The target is an ArsR/SmtB family transcription factor from Clostridium algidicarnis.

Target sequence: MNFIDKLINYFKLLSDETRLRIMVLLFHNEFCVCQICGITGISQPNVSKHLARLRDMGLVKDERKEQYTFYSLNIKDKLFENILEDIVTSVNDYPTLKSDKEKSKAAAKYIELTSMH

Starting binder sequence: PYDDARFRRLVAWDGGDVLAELVAASGLSFEEAARQVAREIRSPALAERFEEFVRRLARRGRRALAPDPGVSPEQARARLRYFLREVRELERQ

Here is the predicted structure of the unmutated complex.
């Protein structure tokens, strides 16, 4: 059944903590890998692996801006977008997501500029 | 270009924080804060969409809106101005 499998796959995507946190952060804003790592405290190999998986599924897109690659959500499915919107609206109820959101306000400090090194 | 999805994403991310900070900093009720923000939205269509968001928040309860205890009126106004700047960009569509 194609539409039940589609629904199951949305929940499978959301069931991984790292992937959920990444998708919530990317819901409104774009970030590079180092920003996501600095915000979440998750290792770069783990973040990069999940971003590659999301990109391969067509759920994020990437864009090179100067020396960094920025990721943004690319969600076309209305049901999936509605589910994420409800989660994002409720992030303050979940301490981990709330902390990620607060840290995202200073995301620039997590970027390593080549000219500074 | 603008579409409904961009406004929904902006409001889901920032709208609750704007309201919570107005309530905390000014002593307005949640409904009074929502009306104040809606009046600042120039597009009638987007103002109505914002009010729909507010009604959905009200059904979920306000605990999802947990601002920092030290929010000053100046900080709350700055967040509102930043939010409205984003709304103005969408209204230019």

All structures and outcomes here are computed, and none has been tested by experiment.

## Round 1

Substituting R to L at position 8 and D to N at position 17, both in binder helix 1, is predicted to be very harmful. Originally, R8 hydrogen-bonds to target N82 and forms a salt bridge with E85, while D17 engages target N92 and K101. The variant has no reliable docking pose. Removing these charges may be responsible, but their effects cannot be separated.

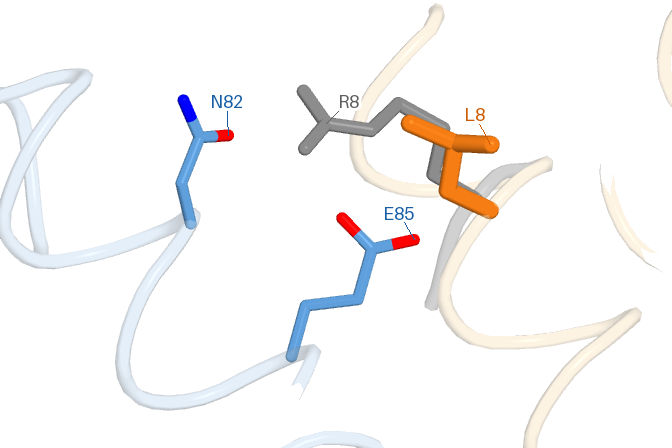
R to L at position 8, overlaid on the parent pose near target N82 and E85, with the old side chain gray, the new one orange and target residues blue. Throughout, dashed lines are the polar contacts of just the one model drawn; only those that persist from model to model count as bonds in the text.

## Round 2

Together, A to R at position 5 (helix 1) and L to Q at position 65 (a loop) are predicted to be helpful. Whereas A5 only grazes target E81, R5 packs against it and hydrogen-bonds to the backbone of I75. Position 65 makes no stable contact either way, but binder D17 and D68 no longer sit near the like-charged target E102. Arginine's reach is a plausible, though not isolated, cause. Both substitutions enter the parent sequence.

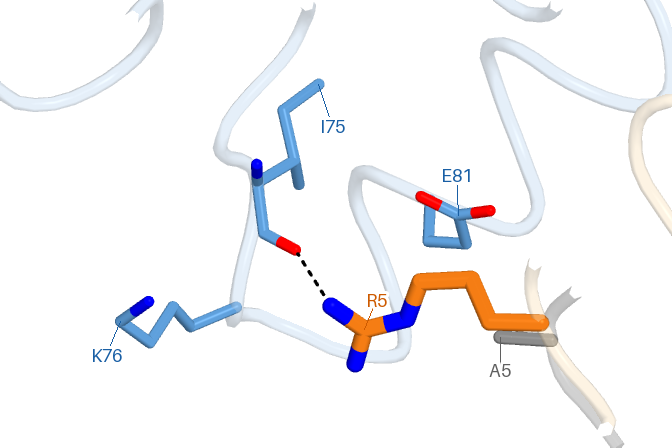
A to R at position 5, with target I75, K76 and E81.

## Round 3

The pair W to D at position 13 and R to D at position 62 is predicted to be severely harmful. In the parent, W13 of helix 1 rests against target V24, H28, V88 and K101, and loop residue R62 pairs with target D93. No dependable pose remains. Aspartate probably suits neither a largely nonpolar patch nor an acidic partner.

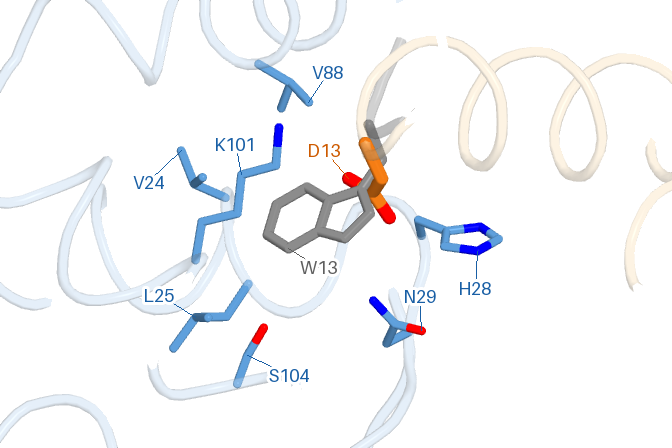
W to D at position 13, overlaid on the parent pose near target V24, H28, V88 and K101.

## Round 4

L to M at position 57, in helix 3, is predicted to be harmful. The marginal contact of L57 with target T89 disappears. Elsewhere, binder R5 trades its bond to target I75 for a salt bridge with E81, L10 leaves target H28, and W13 gains a hydrogen bond to H28. The cost may therefore be indirect.

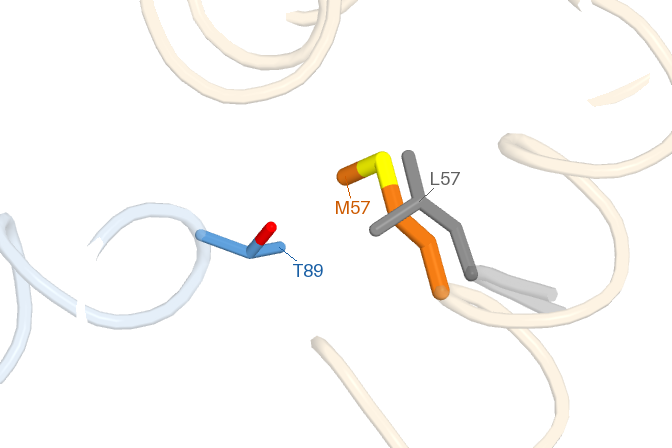
L to M at position 57, with target T89.

## Round 5

On its own, D to Y at position 17 is predicted to be very harmful. D17 hydrogen-bonds to target N92 and pairs with K101, whereas the tyrosine variant cannot be placed with confidence. A bulky ring may fit poorly between these polar residues.

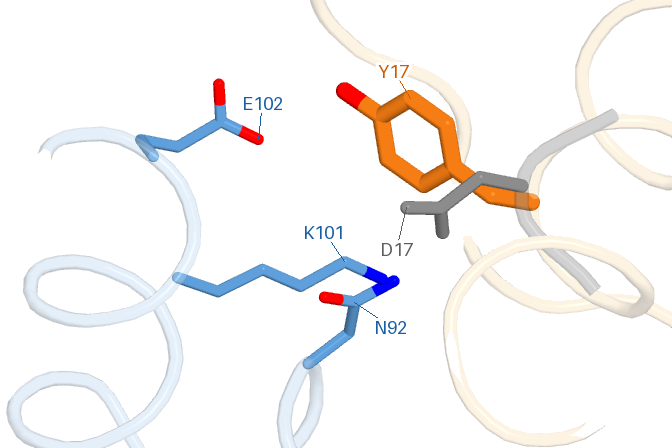
D to Y at position 17, with target N92, K101 and E102.

## Round 6

Combining A to L at position 12 with D to N at position 17 is predicted to be strongly harmful. A12, in helix 1, lightly contacts target F27, E85, V88 and T89, so leucine may crowd the site. Asparagine also removes the charge facing target K101. No reliable pose emerges to distinguish these explanations.

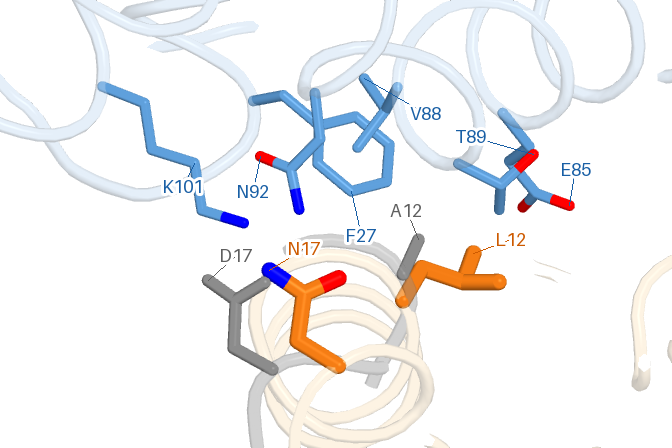
A to L at position 12 and D to N at position 17, with target F27, E85, V88, T89, N92 and K101.

## Round 7

R to Q at position 9 with W to Y at position 13 is predicted to be highly harmful. The parent's R9, in helix 1, lies against target F27 and H28 and pairs with E81. Glutamine lacks that charge, and tyrosine offers less surface than tryptophan to target V24 and V88. Either could explain why docking becomes uncertain.

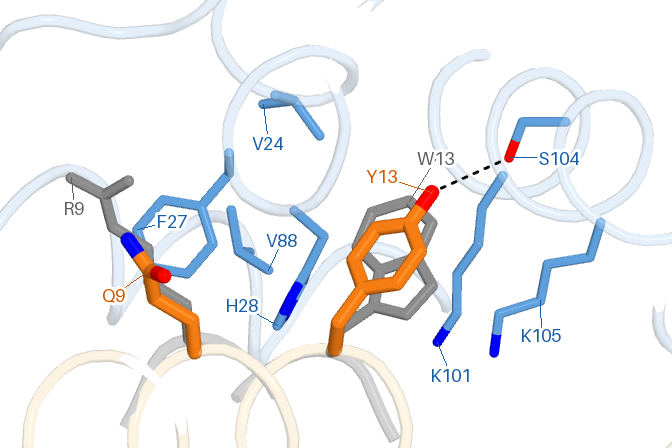
R to Q at position 9 and W to Y at position 13, with target V24, F27, H28, V88 and K101.

## Round 8

The substitution L to M at position 46, in helix 3, is predicted to be helpful. Neither residue contacts the target consistently, so the interface contacts do not explain the gain. M46 joins the parent sequence.

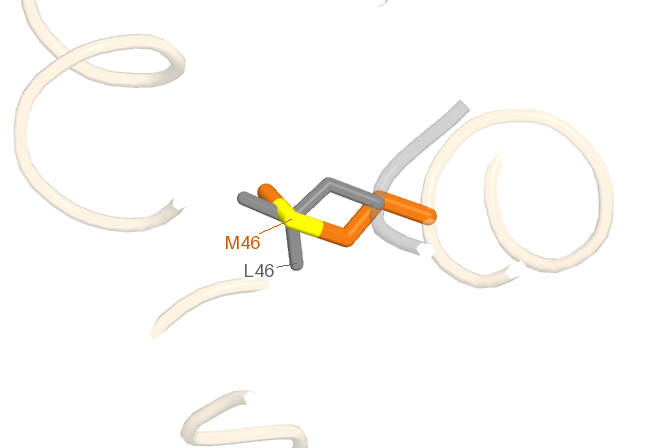
L to M at position 46, with no target residue close enough to draw.

## Round 9

Jointly, R to Q at position 5 and D to S at position 17 are predicted to be harmless, leaving the design about level. Q5 keeps the bond to the target's I75 backbone and the packing on E81, adding a hydrogen bond to E81. S17 only brushes target N92 and K101. Neither charge seems indispensable, although a gain could mask a loss. The parent sequence is retained.

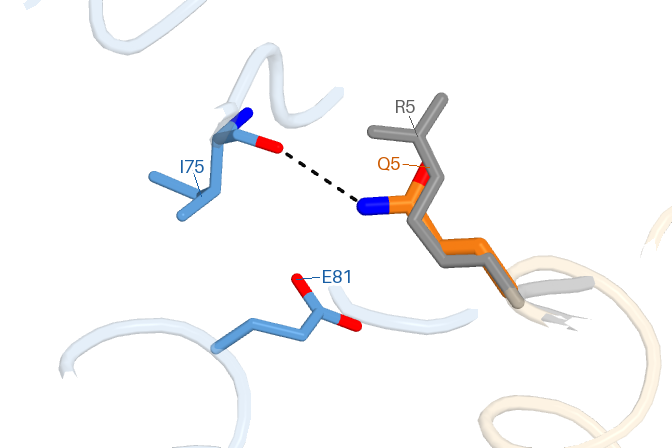
R to Q at position 5, with target I75 and E81.

## Round 10

Reverting R to A at position 5 and Q to L at position 65 is predicted to be harmful. A5 cannot reach target I75 and scarcely meets E81, while L65 loses glutamine's faint contacts with target N92, D93 and K98. Binder D68 gains a salt bridge with K98 but again approaches E102. This supports the round 2 pair without separating its members.

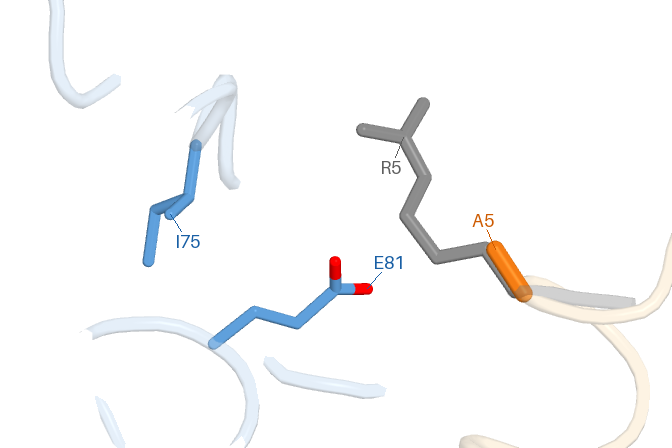
R to A at position 5, with target I75 and E81.

## Round 11

R to Q at position 79, in helix 4, is predicted to be neutral. R79 sits near the like-charged target K105, which Q79 merely skims. That repulsion apparently costs little, and the parent sequence keeps R79.

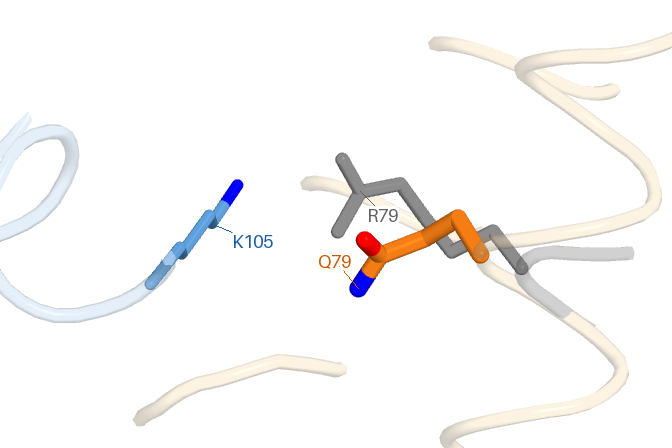
R to Q at position 79, with target K105.

## Round 12

The conservative substitution R to K at position 9 is predicted to be harmful. Lysine still packs on target F27 and pairs with E81, as binder R5 now also does, but the hydrogen bond to the F27 backbone is lost. Arginine's branched tip probably matters beyond its charge.

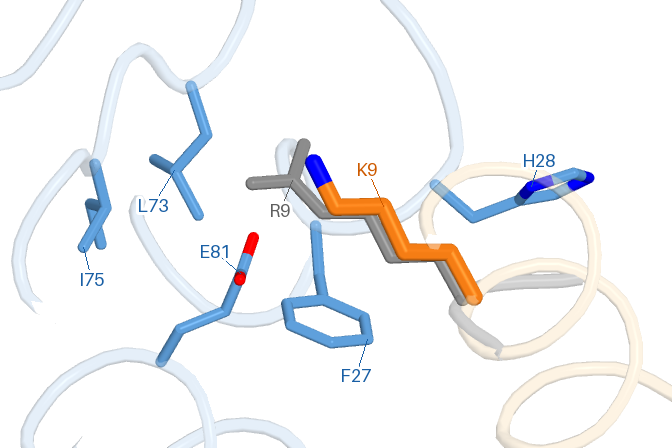
R to K at position 9, with target F27, H28, L73, I75 and E81.

## Round 13

D to N at position 17 alongside R to E at position 60 is predicted to be very harmful. N17 keeps the bond to target N92 but loses the K101 salt bridge. In helix 3, R60 pairs with target D86 and hydrogen-bonds to S90, and E60 does neither. Binder R5 and R8 also lose packing, though R5 gains a salt bridge with target E81. Charge reversal beside D86 is a likely contributor.

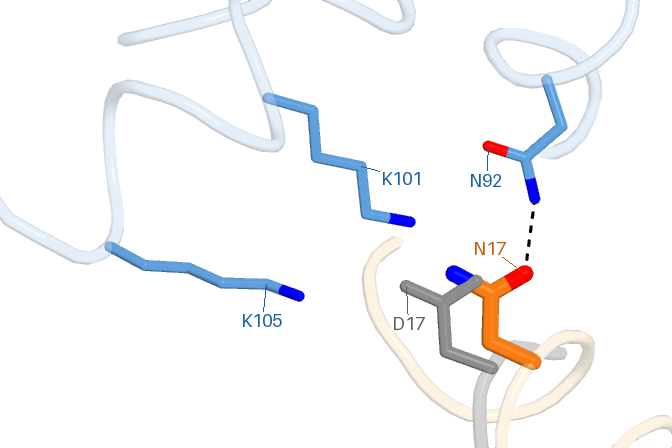
D to N at position 17, with target N92, K101 and K105.

## Round 14

Introducing R to K at position 8 and L to Y at position 10, both in helix 1, is predicted to be harmful. K8 still packs on target E85 but loses the salt bridge and the bond to N82. Y10 rests on target H28 as leucine does, which suggests, without proving, that position 8 is responsible.

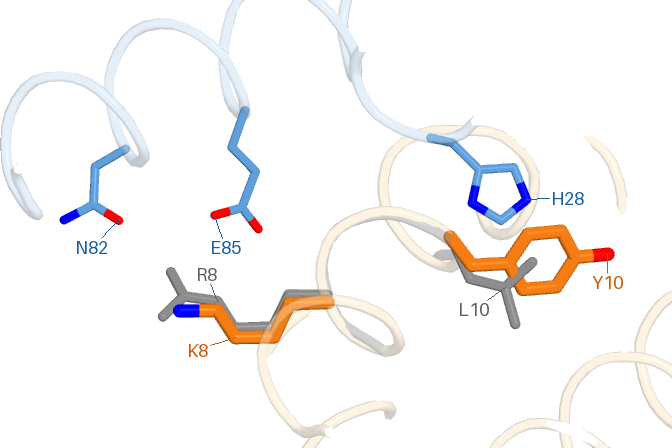
R to K at position 8 and L to Y at position 10, with target H28, N82 and E85.

## Round 15

In helix 3, F to L at position 53 plus R to A at position 60 is predicted to be severely harmful. The shorter side chains give up F53's packing on target T89 and R60's hold on D86 and S90. New contacts from binder R5, A12 and L57 to target E81, E85 and T89, respectively, apparently fail to compensate.

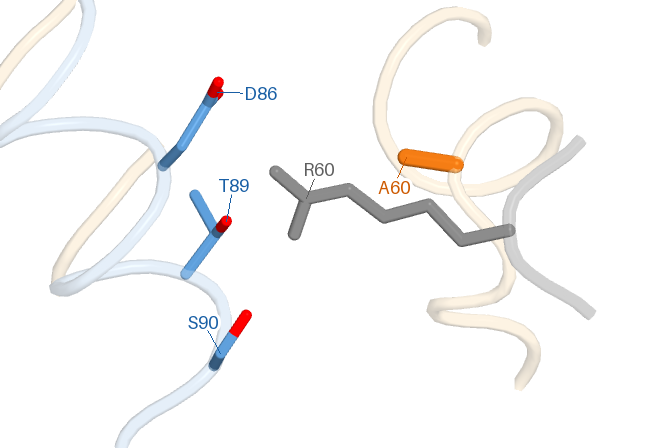
R to A at position 60, with target D86, T89 and S90.

## Round 16

R to Y at position 5 with R to Q at position 8 is predicted to be very harmful. Y5 packs on target K78 and E81 but loses the I75 backbone bond. Q8 gives up the bonds to target N82 and E85, only grazing K78 and E85. Either loss could loosen this end of helix 1.

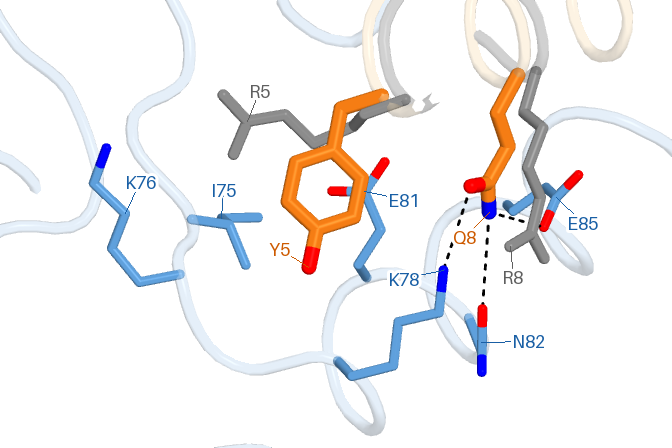
R to Y at position 5 and R to Q at position 8, with target I75, K76, K78, E81, N82 and E85.

## What the predictions favor

The best design carries R5, M46 and Q65, and its confidently modelled interface is predicted to be far better than the starting one.

Final binder sequence: PYDDRRFRRLVAWDGGDVLAELVAASGLSFEEAARQVAREIRSPAMAERFEEFVRRLARRGRRAQAPDPGVSPEQARARLRYFLREVRELERQ

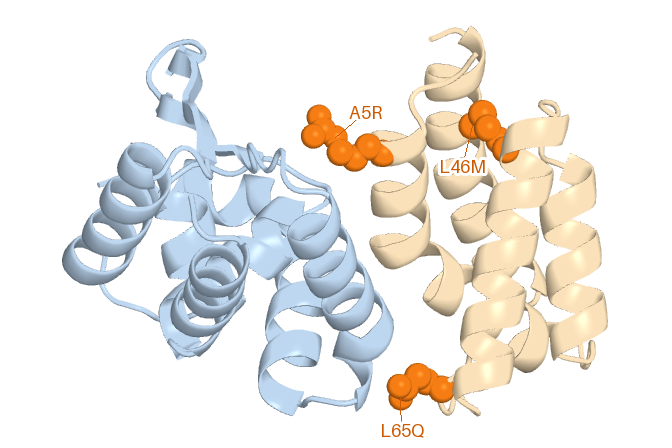
The final complex, with the target pale blue, the binder pale orange and side chains that differ from the start as orange spheres.

The predictions favor arginines facing the target's acidic residues: binder R9 at E81, R8 and R56 at E85, R60 at D86 and R62 at D93. Binder W13 covers target V24, L25, H28 and V88, flanked by L10 on H28, while F53 rests on T89. Position 5 suits a long polar side chain that reaches the target's I75 backbone, and position 17 suits aspartate, or possibly serine, near target N92 and K101.

The predictions disfavor lysine at binder position 9, tyrosine at 17 and methionine at 57. Evidence from paired substitutions also cautions against replacing R8, W13, F53 or R60, enlarging A12, using asparagine at 17, or placing acidic residues opposite the target's own.